Changes to an antibody Fv against a Mycobacterium avium replication-relaxation family protein

The binder covered a patch of helices and adjoining loops on a replication-relaxation family protein from Mycobacterium avium, where aspartates and glutamates lay among leucines and histidines. All structures were computer models, and all effects on binding were predicted from them rather than measured.

Target sequence (possibly a single domain): MTTPNTGGSDRLHVVLLRLLADHHNALTTAQLRDLATEDLDRVGGVPLVNEVVYRALRTLLRRGTVRRHRSGGRHVQWSLTPSGRAAVHTESRAQ

Starting Fv: VH: EVQLVESGGGLVQPGGSLRLSCAASGFDFNIRILDWVRQAPGKGLEWVADVELDDNKKIYNQRFKGRFTLSVDRSKNTLYLQMNSLRAEDTAVYYCARAMVTTRTILYWGQGTLVTVSS VL: DIQMTQSPSSLSASVGDRVTITCKASQDISDSLAWYQQKPGKAPKLLIYSGDTLKTGVPSRFSGSGSGTDFTLTISSLQPEDFATYYCQQVYSYPHTFGQGTKVEIK

Predicted starting complex, target first:
């Protein structure tokens, strides 16, 4: 089933949570931007910029679905919280 | 520019071995999913294996288990397919491919490298 | 393994025709289906993913429909450059099996 046409920010939030669930390691904002650009099918079009992705991640942070941390570098990294992992499982089935 | 360049194909006798290479560039290698897909001459596509590069998880088509193995050289952004105990039915063009992480659908394909298994 | 059966195996059509290719899964695969186009001597190219989502840059005459077990690729007005072989692939469960292919020939 394709993602319903519900609005840009809602789709980006869902995609970011799914990307974090599908990776076992924390991801930087730039890595999430690159991955989400493909998943939202923006390759060849207007790609996402870091500021848009960062704002979406801050929203997810406020909701308690992601956490932000640094690991040995200057780039912030993101991962799911238990609440975020539960939210992803509620919306998806086994693959 | 995303590029996947296969090499290492050629003529090999039944029972022989061959290692295919897929040199990748234009993307962050360590967070992607790479696949091998093959196509026998005049025939359809057959999925061989993939690797999730963030945790090195490898999944094989059971049809080839024990004969084909994946390995990765992260310093060269290169995926390998080691093929052993080759048979005539393994004759095919072998494609390196990169899948979208969330859908597992193949977005980029290499040009392919031909493996011919013949006496 | 999930078997993917395409119909027809081949077809001939004229420029401007509506062409329909079907793909049937041996079990429910939700919408986890992709369609690829392959021209002779070339690697395949993604047309449609998730059953009905058109890849950006693919001409709008291509469309996909279906979910569960029955899926359809439609070319609403066949063009000369659409001469190719079309494959479906399920990505629901491993191994990610392809259909046998449908060769579209221009009359």
């Amino acid at each position: 089933m394709t993602t319903p046409n519900t609005g840009g920010s809602d789709r980006l939030h869902v995609v970011l949570l799914r990307l974090l669930a599908d990776h076992h390691n924390a991801l930087t904002t730039a890595q999430l931007r690159d991955l989400a650009t493909e998943d939202l099918d923006r390759v060849g079009g207007v790609p996402l910029v870091n500021e848009v992705v960062y704002r979406a991640l801050r929203t997810l942070l406020r909701r308690g679905t992601v956490r932000r941390h640094r690991s040995g570098g200057r780039h912030v990294q993101w991962s799911l919280t238990p609440s975020g992992r539960a939210a992803v499982h509620t919306e998806s089935r086994a693959q | 520019e995303v590029q996947l360049v296969e090499s290492g194909g050629g003529l090999v006798q039944p029972g022989g071995s061959l290692r295919l290479s897929c040199a990748a560039s234009g993307f962050d290698f360590n967070i992607r999913i790479l696949d091998w897909v093959r196509q026998a001459p005049g025939k359809g596509l057959e999925w061989v294996a993939d690797v999730e590069l963030d945790d090195n998880k490898k999944i094989y088509n059971q049809r080839f288990k024990g004969r084909f193995t994946l390995s990765v050289d992260r310093s060269k952004n290169t995926l390998y397919l080691q093929m052993n105990s080759l048979r005539a039915e393994d004759t095919a063009v072998y494609y390196c491919a990169r899948a979208m992480v969330t859908t597992r659908t193949i977005l980029y394909w290499g040009q392919g490298t031909l493996v011919t298994v013949s006496s | 393994d999930i078997q993917m059966t395409q119909s027809p195996s081949s077809l001939s059509a004229s420029v401007g025709d509506r062409v329909t290719i079907t793909c049937k899964a041996s079990q429910d695969i939700s919408d986890s289906l992709a369609w690829y186009q392959q021209k002779p001597g070339k690697a395949p190219k993604l047309l449609i993913y998730s059953g009905d989502t058109l890849k950006t840059g693919v001409p709008s005459r291509f469309s996909g429909s279906g979910s569960g077990t029955d899926f359809t690729l439609t070319i609403s007005s066949l063009q000369p450059e659409d001469f190719a072989t079309y494959y479906c692939q399920q990505v629901y469960s491993y191994p990610h099996t392809f259909g046998q292919g449908t060769k579209v020939e221009i009359k």

H: and L: mark the binder's heavy and light chains, each numbered sequentially, and unprefixed residues belong to the target. Each round was built on and compared with the template, the best design up to then.

Round 1. The changes were H:p.Asp28Thr + H:p.Asp54Leu + L:p.Ser32Glu + L:p.Tyr49Leu. H:Asp28 had hydrogen-bonded to Gln31, and H:Asp54 had rested on His23 and bonded to the His24 backbone and Asn25. L:Tyr49 had lain against Asp41, while L:Ser32 had no steady partner. Binding dropped, per the model. No reliable pose emerged. Leucine lacks aspartate's side-chain hydrogen bonding, a possible cost, though no change was isolated.

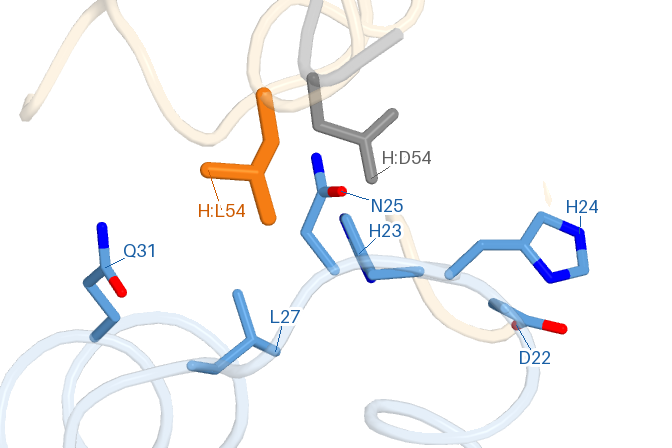
H:p.Asp54Leu near His23, His24 and Asn25, with the old side chain gray, the new one orange and target residues blue. Here and below, any dashes link polar atoms that lie close in one sampled model; the description keeps to bonds found in a majority of the models.

Round 2. H:p.Ile31Val shortened a CDR-H1 residue that had packed against Gln31 and Leu35 and bonded to His23 through its backbone. The change was predicted to render the binder less potent. Its placement became uncertain, suggesting that isoleucine's extra carbon mattered for reaching this surface.

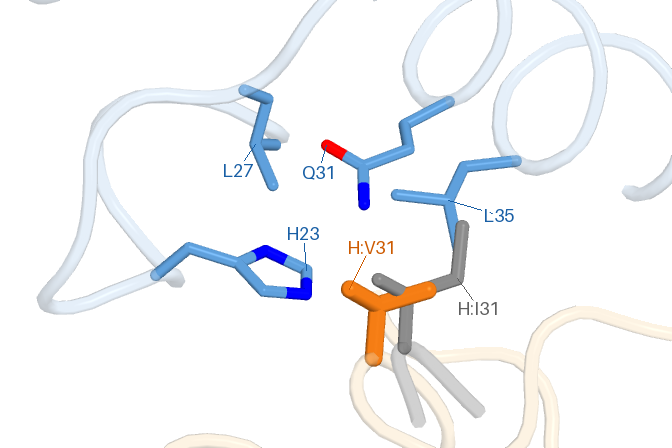
H:p.Ile31Val beside His23, Gln31 and Leu35.

Round 3. This round combined H:p.Thr102Glu + L:p.Asp31Glu + L:p.Ser50Asn + L:p.Thr56Tyr. H:Thr102 had touched Leu19 and hydrogen-bonded to Asp39, L:Thr56 had bonded to Asp41, and the other residues had no lasting contacts. Relative to the template, the predicted interaction was weaker. The model could not settle on a pose. Glutamate beside Asp39 may have been repelled, but the other changes could also have contributed.

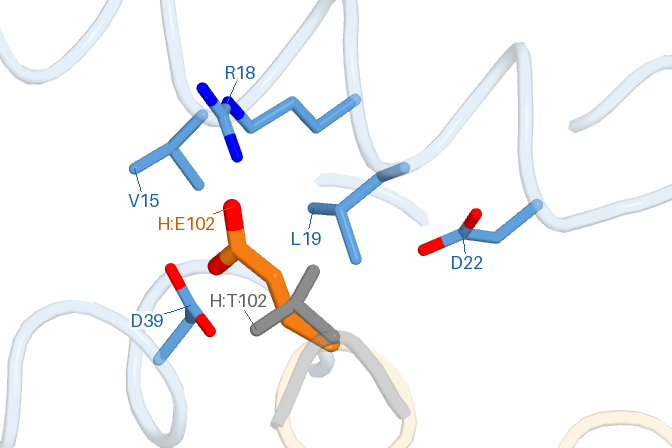
H:p.Thr102Glu, laid onto the template's pose, near Leu19, Asp22 and Asp39.

Round 4. H:p.Ile31Tyr put an aromatic ring where isoleucine had met His23, Gln31 and Leu35. It lowered predicted affinity. No dependable pose was found. With a smaller and a larger residue both losing ground, the site appeared to suit isoleucine's particular shape.

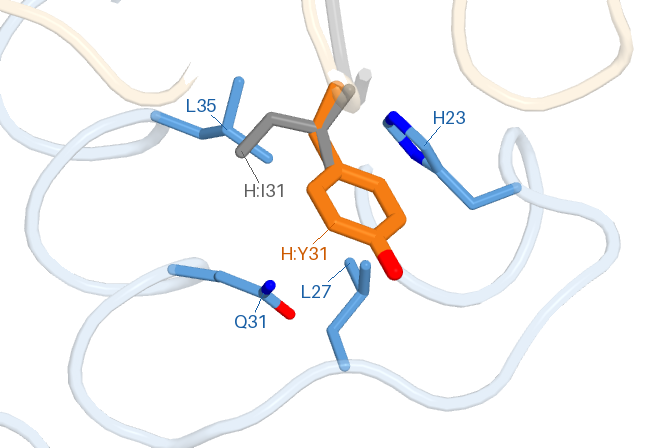
H:p.Ile31Tyr among His23, Leu27, Gln31 and Leu35.

Round 5. Next came H:p.Asp28Leu + H:p.Val101Leu + H:p.Leu107Trp + L:p.Tyr49Ile. The old residues had contacted, in order, Gln31, Leu19 and His23, Glu38, and Asp41. Modelled binding fell. The complex was too uncertain to show new contacts. Leucine could not have kept H:Asp28's hydrogen bond, one possible cause among several.

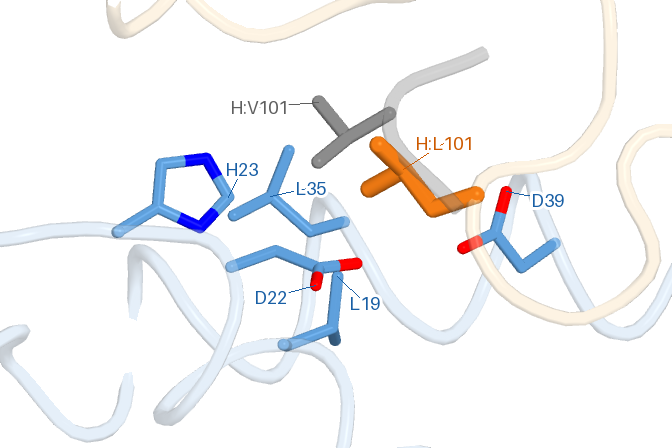
H:p.Val101Leu near Leu19, His23 and Leu35.

Round 6. The changes were H:p.Arg32Lys + H:p.Met100Glu + L:p.Ser32Phe + L:p.Ser50Thr. H:Arg32 had leaned on Leu35 and formed a salt bridge with Glu38, H:Met100 had touched Asp39, and neither serine had a steady contact. The set was expected to make the binder less potent. No clear pose resulted. Another carboxylate near Glu38 and Asp39 was a plausible, though unseparated, liability.

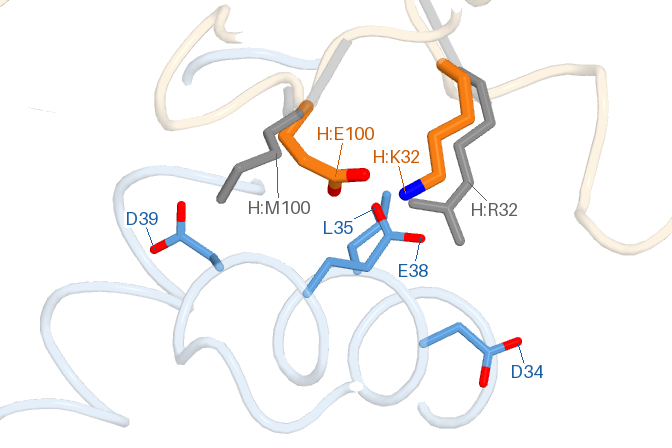
H:p.Arg32Lys + H:p.Met100Glu, laid onto the template's pose, near Leu35, Glu38 and Asp39.

Round 7. H:p.Glu52Arg reversed the charge of a CDR-H2 residue that had only grazed Asp22 and His24. The computed interaction was stronger than the template's. H:Arg52 hydrogen-bonded to the Asp22 backbone, H:Asp54 gained a bond to the Asn25 backbone, and H:Asp55 lost its bond to His24. A long, positive donor probably suited this acidic edge better than glutamate. This variant became the template.

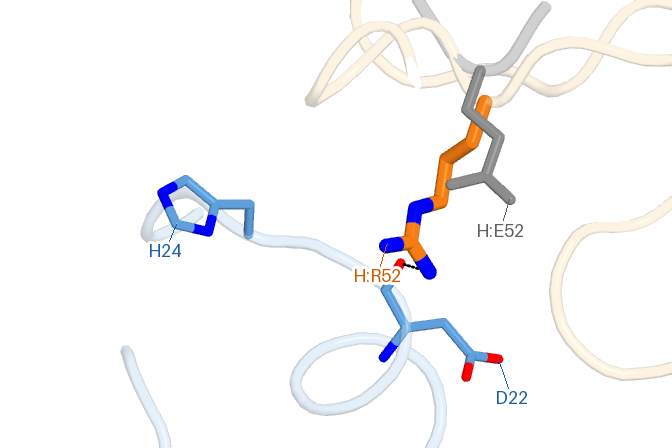
H:p.Glu52Arg beside Asp22 and His24.

Round 8. L:p.Tyr92Met altered a CDR-L3 residue that had brushed the target's tail at Arg93, Ala94 and Gln95. Predicted affinity was essentially unchanged. Methionine still skimmed Ala94 and Gln95, so the ring had apparently contributed little. The change was not kept.

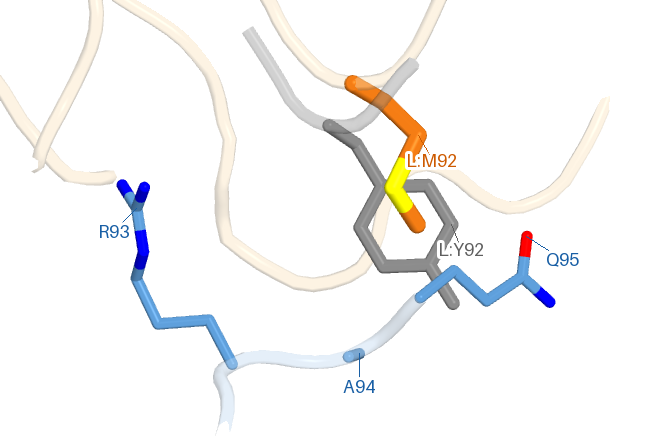
L:p.Tyr92Met near Arg93, Ala94 and Gln95.

Round 9. H:p.Arg32Asp replaced the arginine that had covered Leu35 and paired with Glu38. Binding dropped sharply, per the model. The binder had no trustworthy placement. Aspartate was probably too short to cover Leu35, and it brought negative charge toward Asp34 and Glu38.

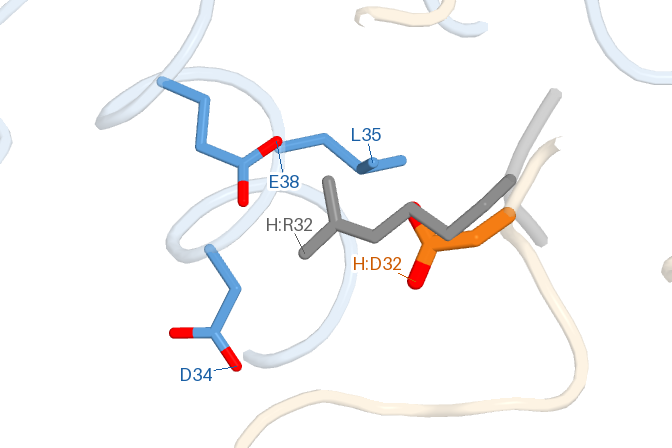
H:p.Arg32Asp near Asp34, Leu35 and Glu38.

Round 10. L:p.Tyr92Gly removed the side chain that had lightly touched the target's tail. The binder was predicted to be about equally potent. Glycine made no steady contact, again suggesting that this position mattered little. The template stayed as it was.

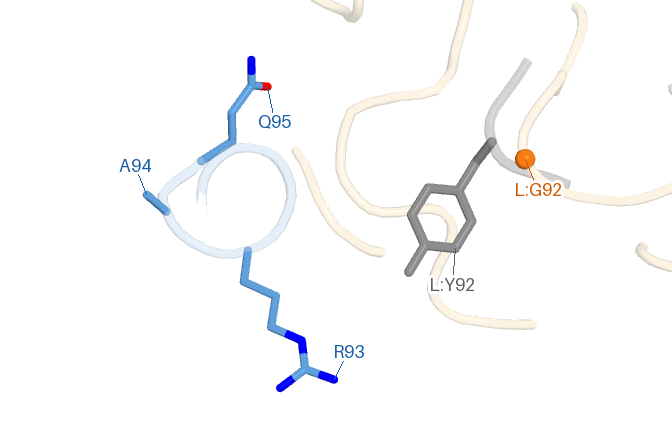
L:p.Tyr92Gly near Arg93, Ala94 and Gln95.

Round 11. This round joined H:p.Arg32Tyr + H:p.Arg52Asp + H:p.Met100Arg + H:p.Val101Ile. H:Arg32 had engaged Leu35 and Glu38, H:Arg52 the Asp22 backbone, and H:Met100 Asp39. H:Val101 had touched Leu19, Asp22 and His23, with a backbone bond to Asp39. The predicted interaction was far weaker than the template's. No pose was well supported. Returning an acid to H:52 probably undid round 7's gain, but the effects could not be separated.

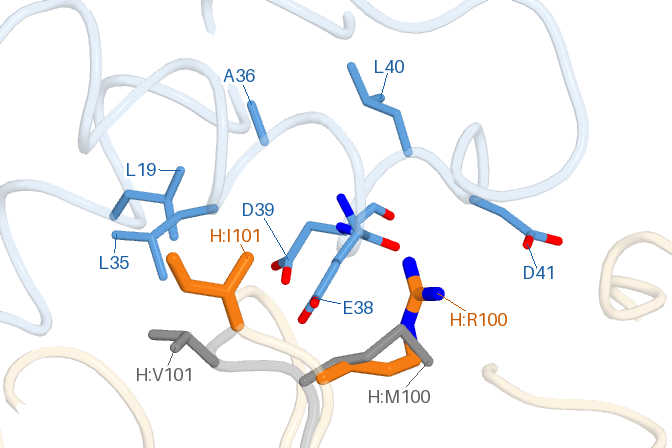
H:p.Val101Ile + H:p.Met100Arg, laid onto the template's pose, near Leu19, Leu35, Glu38 and Asp39.

Round 12. The changes were H:p.Asp28Tyr + H:p.Tyr108His + L:p.Ser32Asp + L:p.Thr56Arg. H:Asp28 had bonded to Gln31, and L:Thr56 had bonded to Asp41 and touched Gly44. H:Tyr108 had grazed Glu38 and Val43, and L:Ser32 had grazed Arg93. The set greatly lowered predicted affinity. It left no reliable pose to explain the loss, although, as in rounds 1 and 5, H:Asp28 had been replaced.

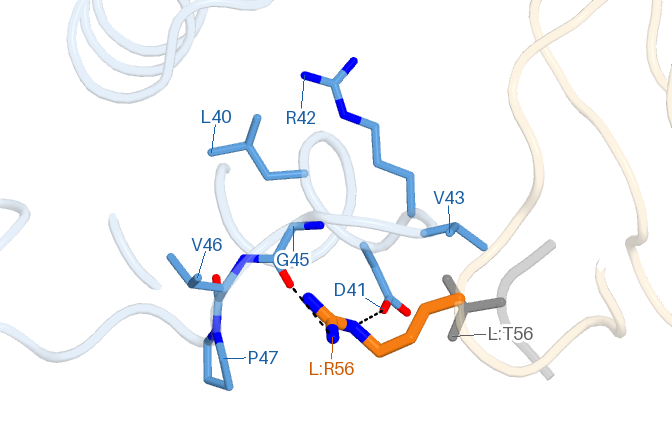
L:p.Thr56Arg near Asp41, Arg42 and Val43.

Round 13. H:p.Arg32Tyr was tried alone, replacing the arginine that had met Leu35 and Glu38. Binding rose greatly, per the model. Tyrosine lay against Leu35, while the salt bridge from this position and H:Arg52's bond to Asp22 both disappeared. An aromatic face on the leucine was probably worth more than the charge pair, though the contacts did not explain the size of the gain. Round 11's loss thus seemed to stem from the accompanying changes. This variant became the template.

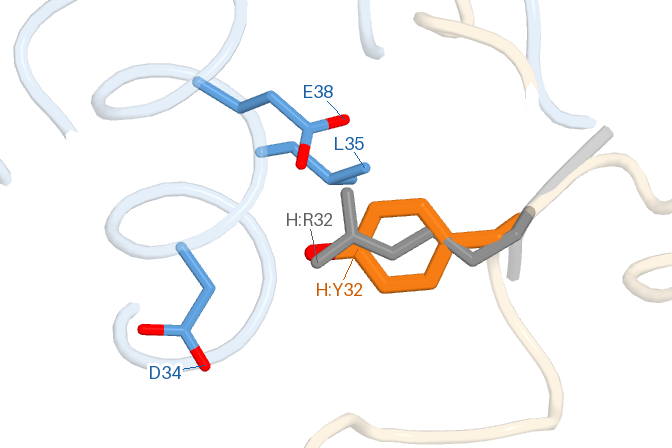
H:p.Arg32Tyr beside Asp34, Leu35 and Glu38.

Round 14. H:p.Leu107Trp enlarged a CDR-H3 residue that had rested against Glu38. It was predicted to leave the binder less potent. Tryptophan reached both Glu38 and Asp41, and H:Tyr108 gained a hydrogen bond to Glu38, but L:Lys55 lost its packing and salt bridge with Asp41. The bulky ring may have displaced a more valuable contact.

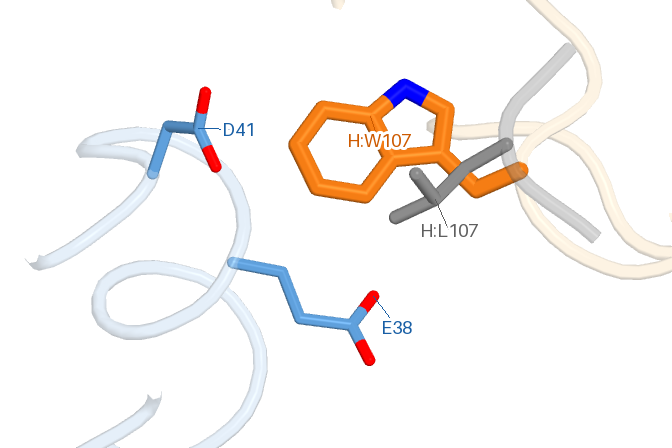
H:p.Leu107Trp beside Glu38 and Asp41.

Round 15. L:p.Thr56Ala removed the hydroxyl from a CDR-L2 residue that had bonded to Asp41 through both side chain and backbone. The modelled interaction was neither stronger nor weaker. Alanine kept the backbone bond and sat against Asp41, suggesting that the hydroxyl was dispensable. The template kept threonine.

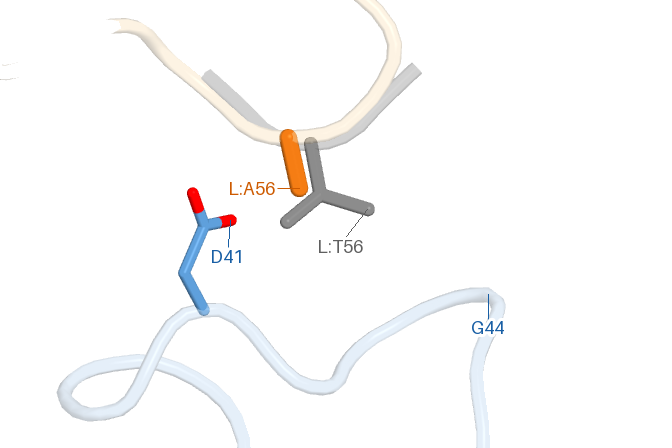
L:p.Thr56Ala near Asp41 and Gly44.

Round 16. The changes were H:p.Tyr32Trp + H:p.Met100Asn + H:p.Val101Phe + H:p.Thr103Arg. H:Tyr32 had covered Leu35, and H:Val101 had touched His23 and Leu35. H:Met100 had only brushed Glu38 and Asp39, and H:Thr103 had no steady partner. Together the changes raised predicted affinity. H:Trp32 spread across Asp34, Leu35 and Glu38, and H:Phe101 across Asp22, His23 and Leu35. H:Asn100 and H:Arg103 hydrogen-bonded to the backbones of Glu38 and Asp39, respectively. H:Arg52 regained its bond to Asp22, H:Leu107 met Val43 and L:Tyr49 met Asp41, while H:Asp54 lost part of its hold on Asn25. Broader rings and added donors plausibly helped, but no single change could be credited. All were kept.

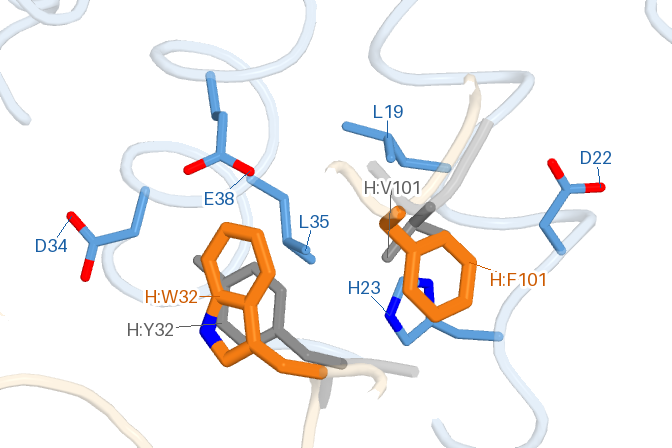
H:p.Val101Phe + H:p.Tyr32Trp near Asp22, His23, Asp34, Leu35 and Glu38.

The round 16 variant was the best overall, with a confidently modelled interface and far stronger predicted binding than the starting Fv. It carried H:p.Arg32Trp + H:p.Glu52Arg + H:p.Met100Asn + H:p.Val101Phe + H:p.Thr103Arg.

Final Fv: VH: EVQLVESGGGLVQPGGSLRLSCAASGFDFNIWILDWVRQAPGKGLEWVADVRLDDNKKIYNQRFKGRFTLSVDRSKNTLYLQMNSLRAEDTAVYYCARANFTRRTILYWGQGTLVTVSS VL: DIQMTQSPSSLSASVGDRVTITCKASQDISDSLAWYQQKPGKAPKLLIYSGDTLKTGVPSRFSGSGSGTDFTLTISSLQPEDFATYYCQQVYSYPHTFGQGTKVEIK

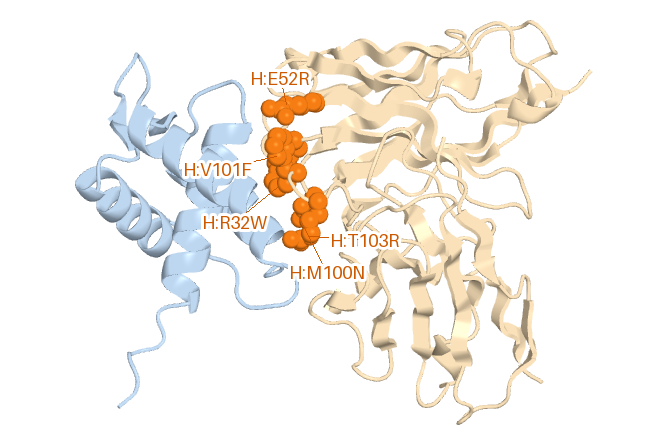
The final complex, with the target pale blue, the binder pale orange and side chains differing from the start as orange spheres.

The predictions favored covering Leu35 and His23 with hydrophobic side chains: an aromatic at H:32, isoleucine at H:31 and, as part of a combined change, phenylalanine at H:101. Around these, they favored positive or neutral hydrogen-bond donors facing the acidic residues, with H:Arg52 at Asp22, H:Arg98 and H:Asn100 at Glu38, H:Thr102 and H:Arg103 at Asp39, and L:Tyr49, L:Lys55 and the L:56 backbone at Asp41. H:Asp28 and H:Asp54 held Gln31 and the His23 to Asn25 loop, and every variant replacing either fared worse, though neither was changed alone. L:92 tolerated methionine or glycine, and L:56 tolerated alanine. The predictions disfavored acids at H:32 and H:52, valine or tyrosine at H:31, and tryptophan at H:107, with less certain evidence against acids at H:100 and H:102.